# Reading a nanobody interface, mutant by mutant

The target is a bacterial protein containing a chemoreceptor zinc-binding domain, and the sequence used here may be just one domain of it. The binding site lies mostly on helices near the two ends of the chain.

Target sequence: MNDSEKKEKINAAISAHFAWFGRIKNAIATGKSEFNPDVVKADSKCEFGQWIYSDMRGMCPNEKVFQDIRTTHAEFHKLASEALSMALSGQQAAATNEIAPSGKLTILSGKLVLLLRQL

Starting nanobody (VHH): QVQLVESGGGLVQAGASLRLSCAASGSLLSSVMAFIGWYRQAPGKQRELVAAILWSGALTNYADSVKGRFTISRDRAKNMVYLQMNSLKPEDTAVYYCNFYVVVGGEVEESWGQGTQVTVSS

Structure prediction before any mutation:
Amino acid sequence: MNDSEKKEKINAAISAHFAWFGRIKNAIATGKSEFNPDVVKADSKCEFGQWIYSDMRGMCPNEKVFQDIRTTHAEFHKLASEALSMALSGQQAAATNEIAPSGKLTILSGKLVLLLRQL
Amino acid sequence: QVQLVESGGGLVQAGASLRLSCAASGSLLSSVMAFIGWYRQAPGKQRELVAAILWSGALTNYADSVKGRFTISRDRAKNMVYLQMNSLKPEDTAVYYCNFYVVVGGEVEESWGQGTQVTVSS
Repeated sequence: MNDSEKKEKINAAISAHFAWFGRIKNAIATGKSEFNPDVVKADSKCEFGQWIYSDMRGMCPNEKVFQDIRTTHAEFHKLASEALSMALSGQQAAATNEIAPSGKLTILSGKLVLLLRQL
Repeated sequence: QVQLVESGGGLVQAGASLRLSCAASGSLLSSVMAFIGWYRQAPGKQRELVAAILWSGALTNYADSVKGRFTISRDRAKNMVYLQMNSLKPEDTAVYYCNFYVVVGGEVEESWGQGTQVTVSS
């Protein structure tokens, strides 16, 4: 994979995961979602997760960076699932806190961005 | 596009302190998902992260080599980012670059300053 292709995949991964903020916000506003929290929880099913569990390890500068990407991504899916569940179960204030500028999902997204910039 | 201007570099003795400043201006500074950071590049080495801060202030990150010695901060009212560098070592010698990295509407925008030289003599 050349540097242009790598940058494109990284940007696509960032964009796809930031889309969850909009989806959760919509679920907060409507109480409904087309997404199932149990499915969202699985970090291996998205395109970025498939990349992590295929050939990303060899592209990382060391094993620590790879494991930090993998675990941060898995925790992102866990927290996105939890925020979506809160929104769908009438816990709108709790879900809103997760996606706030200082919220847990926002911090994990930031950590993931910083890790991906090491590739 | 964000414009970035660094200042505060110079020549100092080992053990001294410096404070780098980065003045940021431009249309994307209002983005809620924006990182401002400091990178450095020593001669013959790749550019490396030194410290980064989420513009909200909720997240800071430091390279292991600078933890406990360097502190990143920002002043949102003045659109300034600072790097306080204490207990400087000769291995901290590098050109230090301010970097702005933002995600808006699924798009990544990135800007770099011109760099400021920091030289630490033994």

Numbering is sequential along each chain and follows no antibody scheme. The site centres on target residues N11 to A19 and T106 to Q118. Residues are the nanobody's unless marked as the target's. Every structure and outcome below comes from computation, and none has been measured. Each mutant is made from, and compared with, the best design so far, called the parent.

## 1. Y101F

What happens when Y101 in CDR3 loses its hydroxyl?

Prediction: Y101F is expected to bind about as well as the parent, which stays. Either ring packs against target I14, V113 and R117, suggesting that the hydroxyl adds little here.

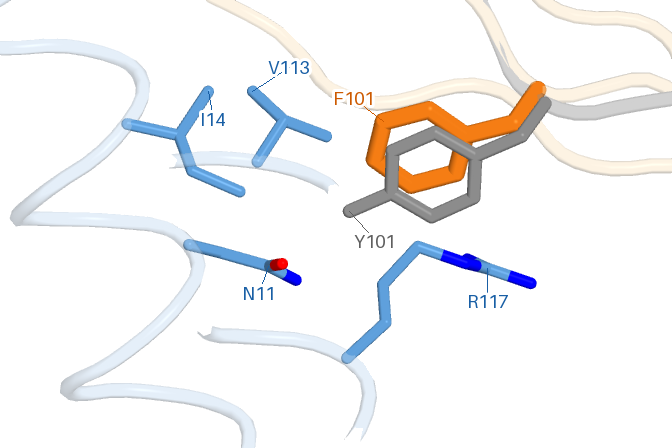
Y101F near target I14, V113 and R117, with the old side chain in gray, the new one in orange and target residues in blue. In every panel, a dashed line is a polar contact in that particular model; some don't hold up in repeat predictions, and the text doesn't count them.

## 2. F35W

How does a larger ring fare at position 35 in CDR1?

Prediction: F35W is expected to be a weaker binder and is dropped. F35 rests on target G110, V113 and L114, whereas the mutant cannot be placed reliably on the target. Tryptophan may be too bulky to fit against this helix.

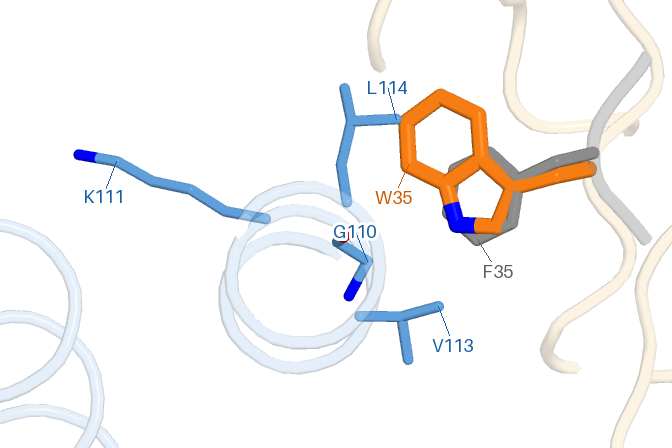
F35W beside target G110, K111, V113 and L114.

## 3. A58G

What follows from removing the methyl group of A58 in CDR2?

Prediction: A58G leaves expected binding about level, so the parent stands. Alanine touches target S102 and I107, and glycine makes no lasting contact. Other contacts shift, with V32 reaching target P101 and L49 reaching target Q118, which may offset the loss.

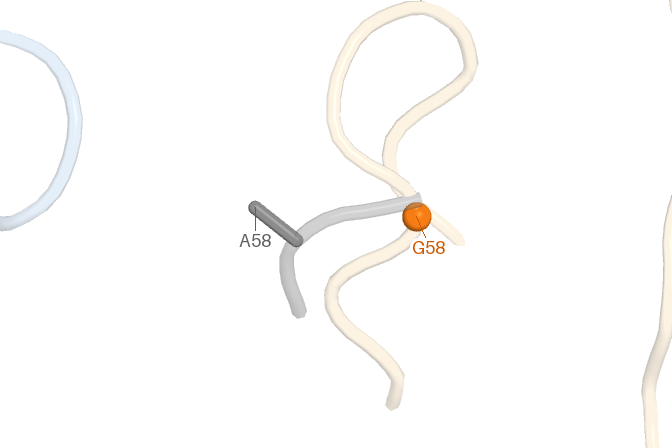
A58G, with the old binder laid onto the new pose and no target residue near enough to draw.

## 4. F35I and V108I

What does isoleucine do at both position 35 in CDR1 and position 108 in CDR3?

Prediction: F35I with V108I is expected to be a stronger binder and becomes the parent. I35 keeps the ring's contacts with target G110, V113 and L114. I108, one carbon larger than valine, still meets target N11 and adds target I14. Closer nonpolar packing is a plausible cause, though neither mutation can be credited alone.

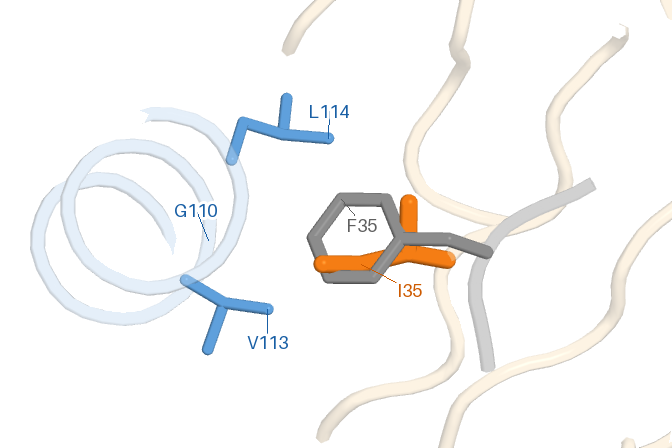
F35I beside target G110, V113 and L114.

## 5. G57Y and Y101F

What if CDR2 gains a tyrosine at 57 while Y101 becomes phenylalanine?

Prediction: G57Y with Y101F is expected to yield a stronger binder, and both are carried forward. G57 has no stable contact, but Y57 hydrogen-bonds to the backbone of target P101 and packs on target I107. F101 touches target V113 and R117, plus target I14, which Y101 misses in this parent. Since Y101F alone was neutral earlier, Y57 is the likelier contributor.

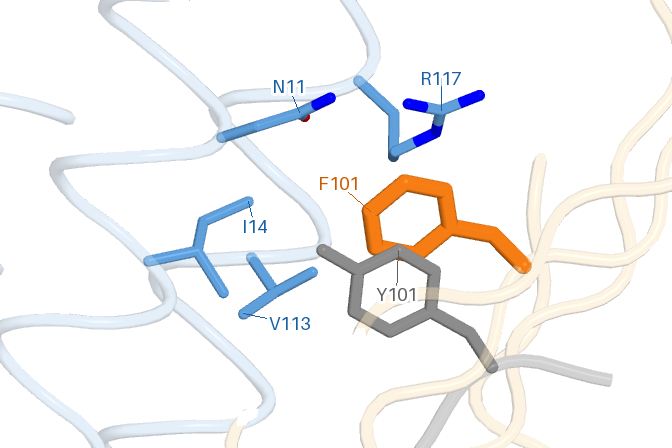
Y101F among target N11, I14, V113 and R117.

## 6. L28G and Y57R

How does glycine at 28 in CDR1 combine with arginine at 57?

Prediction: A much weaker binder is expected from L28G with Y57R, so the parent is kept. R57 still lies against target I107 but lacks tyrosine's hydrogen bond to target P101. Position 28 has no regular target contact in either form, so any effect there is probably indirect.

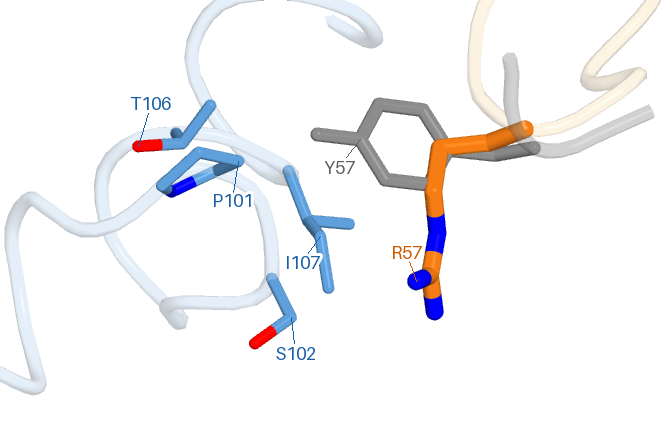
Y57R near target P101, S102, T106 and I107.

## 7. Y57D

What does a short, acidic side chain do at 57?

Prediction: Y57D is expected to be a far weaker binder and is set aside. Aspartate touches target I107 but loses the bond to the target P101 backbone. It is probably too short to reach, and its charge is a poor match for a nonpolar neighbour.

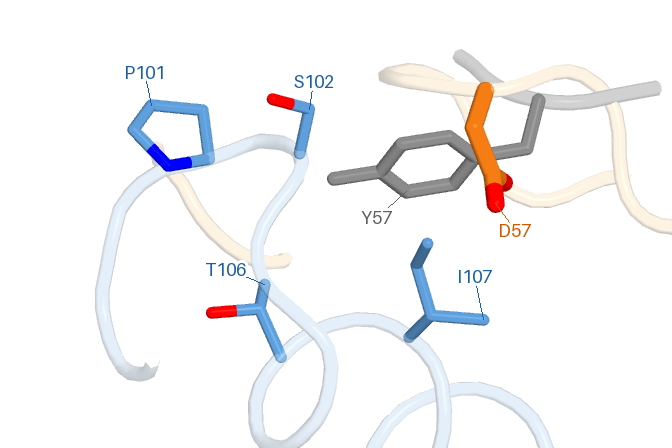
Y57D near target P101, S102, T106 and I107.

## 8. L54T

What is the effect of threonine in place of L54 in CDR2?

Prediction: L54T is expected to make a weaker binder, and leucine stays. L54 packs against target G110, while the shorter threonine meets target L114 instead. V103 also loses target I14. Glycine leaves a hollow on a helix surface, which leucine may be long enough to fill.

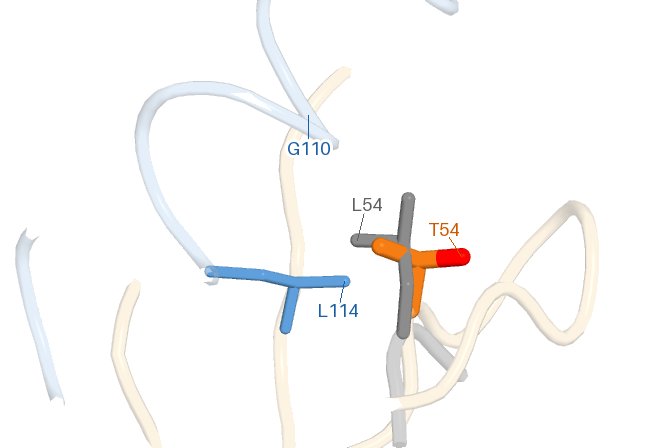
L54T beside target G110 and L114.

## 9. Y57R

How does arginine at 57 fare on its own?

Prediction: Y57R alone is expected to be a weaker binder and is not kept. This time arginine bonds to the target P101 backbone but leaves target I107, suggesting that tyrosine's value lies in making both contacts. The drop is smaller than in mutant 6, so L28G may have carried its own cost.

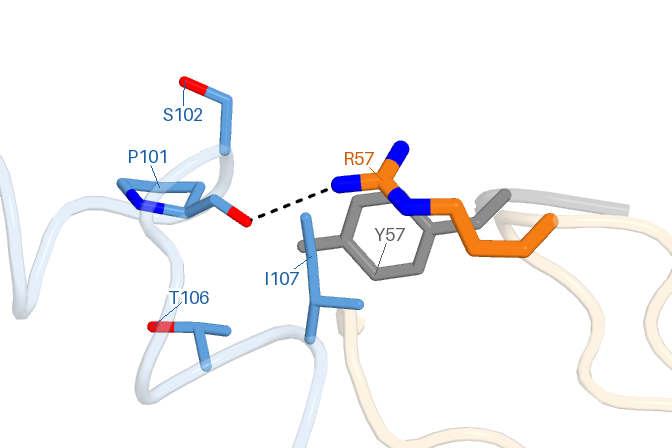
Y57R with target P101, S102, T106 and I107.

## 10. W55M

What happens when W55 in CDR2 becomes methionine?

Prediction: W55M is expected to be a much stronger binder and takes over as parent. Neither side chain holds a contact with the target, and L49 even loses target R117, so the contacts do not explain the gain. A slimmer, flexible residue might let the loop settle differently.

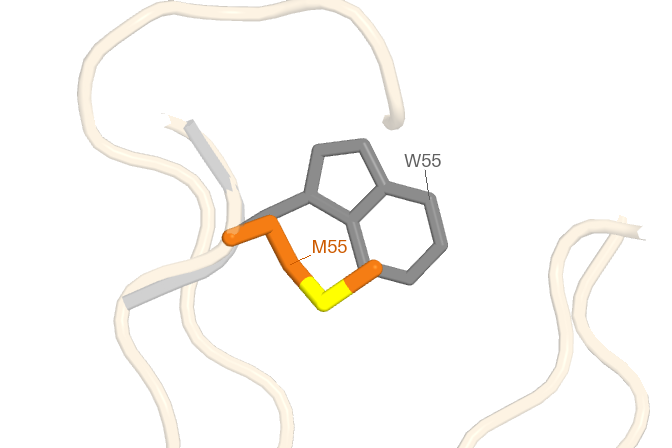
W55M, with no target residue close enough to be shown.

## 11. G106V

What does a side chain at G106 in CDR3 do?

Prediction: With G106V the nanobody is expected to be a stronger binder, and this mutant is the new parent. Glycine offers only a backbone hydrogen bond to target S15. Valine keeps it and packs against target S15, F18 and A19, probably burying more nonpolar surface.

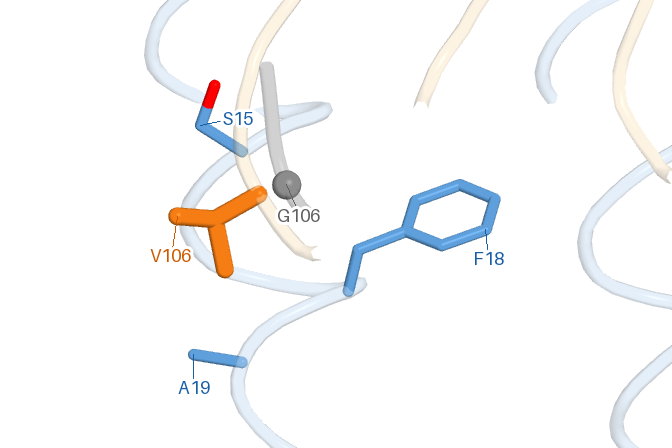
G106V beside target S15, F18 and A19.

## 12. I35V and V106F

What if position 35 shrinks to valine while 106 grows to phenylalanine?

Prediction: I35V with V106F is expected to be a weaker binder, leaving the parent in place. V35 only grazes target V113 and L114, where isoleucine packs. F106 keeps the backbone bond and its contacts with target S15 and F18, but loses target A19. Either change could be responsible.

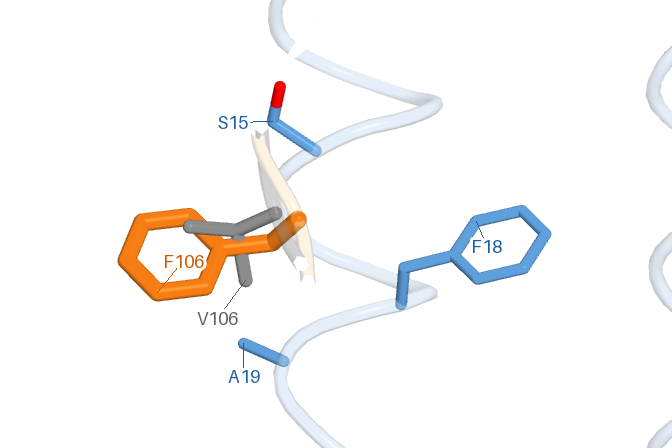
V106F beside target S15, F18 and A19.

## 13. I35S

How does a small polar residue fare at 35?

Prediction: A weaker binder is expected from I35S, so isoleucine remains. Serine loses target V113 and only brushes target L114, probably leaving this hydrophobic patch poorly covered. K67 also comes close to target K64, a pairing of like charges that may add to the cost.

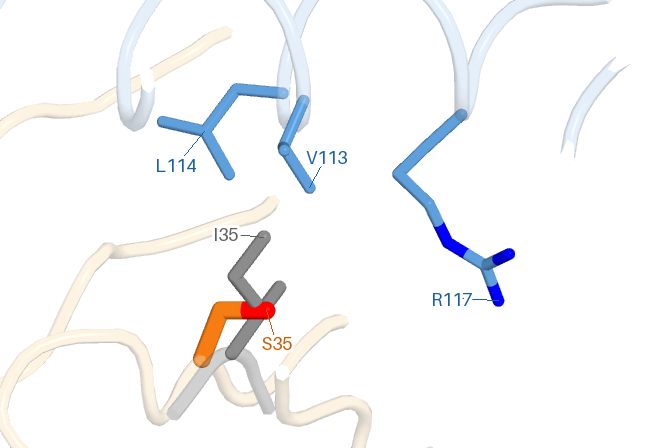
I35S near target V113, L114 and R117.

## 14. L54V and I108N

What comes of valine at 54 together with asparagine at 108?

Prediction: L54V with I108N is expected to be a weaker binder and is discarded. Like threonine, V54 trades target G110 for target L114. N108 gains hydrogen bonds to target S15 and the target N11 backbone but gives up target I14. V103 loses that residue too, and Y57 moves its bond from target P101 to target T106. The new polar contacts apparently do not repay these losses.

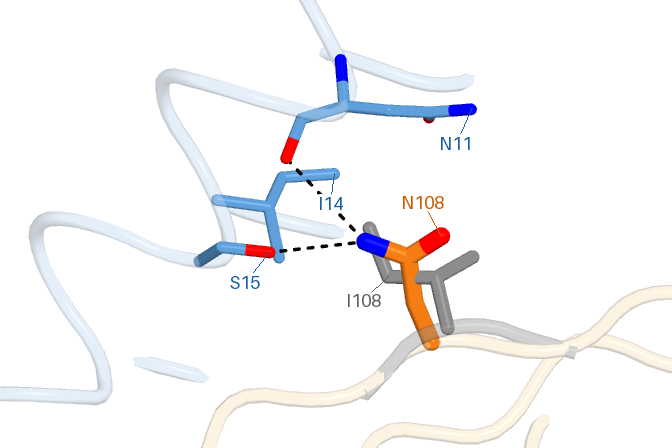
I108N beside target N11, I14 and S15.

## 15. L59V and F101Q

What happens with valine at 59 in CDR2 and glutamine at 101?

Prediction: L59V with F101Q is expected to be a far weaker binder and is not carried forward. No dependable binding pose emerges. In the parent, L59 only skims target I107 and L114, while F101 packs on target I14, V113 and R117. Losing the ring is the likelier cause, although the mutations are not tested separately.

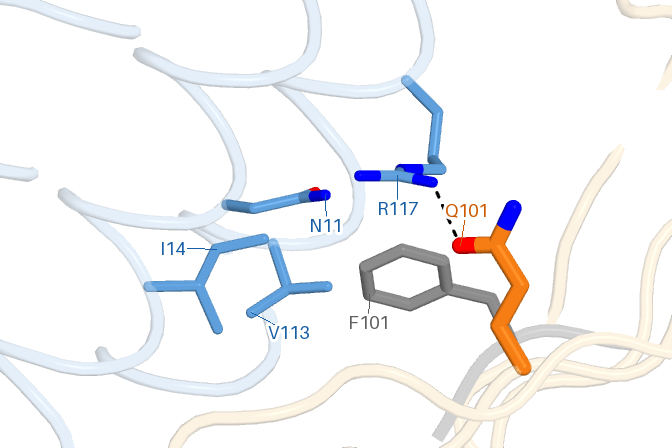
F101Q with target N11, I14, V113 and R117.

## 16. L59E and I108A

How does glutamate at 59 pair with alanine at 108?

Prediction: From L59E with I108A, a much weaker binder is expected, and the parent holds. E59 packs against target K111 and L114, but no salt bridge appears. A108 loses target I14 and hardly reaches target N11. Lost packing at 108 or a charge beside a leucine could each contribute.

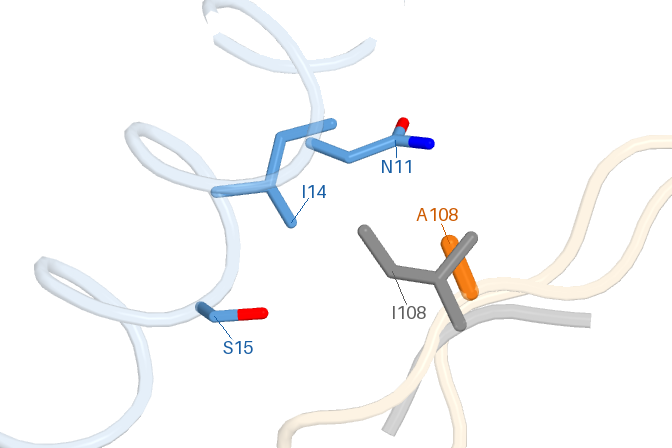
I108A near target N11, I14 and S15.

## 17. I53F and F101Y

What if I53 in CDR2 becomes phenylalanine and 101 returns to tyrosine?

Prediction: I53F with F101Y is expected to be a comparable binder, so the parent is retained. Position 53 makes only glancing contact with target L114 either way. Y101 keeps the ring's contacts and adds packing and a hydrogen bond with target N11, while V103 loses target I14. As in mutant 1, either ring seems acceptable.

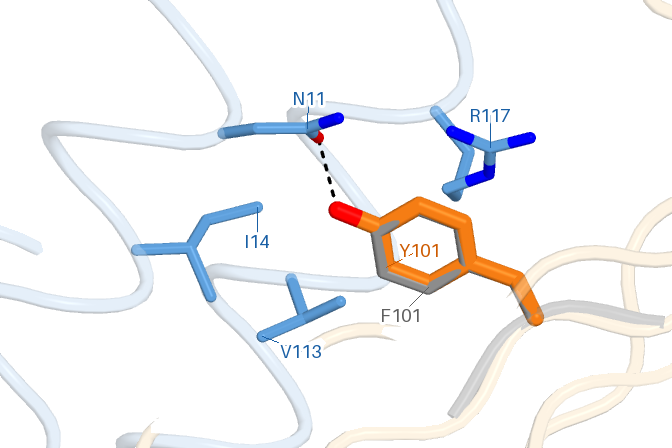
F101Y among target N11, I14, V113 and R117.

## What the target wants

The best design overall is mutant 11, which carries F35I, W55M, G57Y, Y101F, G106V and V108I. Its interface is modelled with confidence, and it is expected to be a much stronger binder than the starting nanobody.

Final sequence: QVQLVESGGGLVQAGASLRLSCAASGSLLSSVMAIIGWYRQAPGKQRELVAAILMSYALTNYADSVKGRFTISRDRAKNMVYLQMNSLKPEDTAVYYCNFFVVVGVEIEESWGQGTQVTVSS

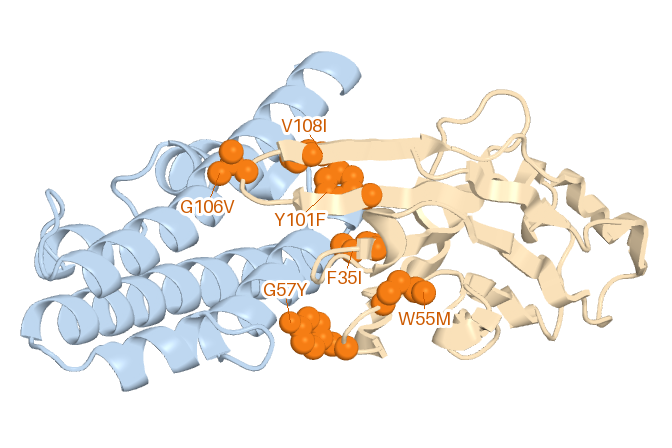
The final complex, with the target in pale blue, the binder in pale orange and the side chains that differ from the start as orange spheres.

The predictions favor nonpolar side chains sized to fit the helices. In CDR3, that means an aromatic ring at 101 against target I14, V113 and R117, valine at 106 over target F18 and A19, and isoleucine at 108 reaching target I14. In CDR1, it means isoleucine at 35 on target V113 and L114. In CDR2, they favor leucine at 54 over target G110, and tyrosine at 57, which both bonds to target P101 and covers target I107. Methionine is preferred to tryptophan at 55, for reasons the contacts leave open.

Polar contacts complete the modelled interface. Y39 and N99 hydrogen-bond to target R117, and E110 forms salt bridges with target K7 and R117, though no mutant tests these positions.

The predictions argue against tryptophan or serine at 35, charged residues at 57, and short branched residues at 54. Glutamine at 101, phenylalanine at 106, and asparagine or alanine at 108 also look unfavorable, with the caveat that each appears only alongside a second mutation.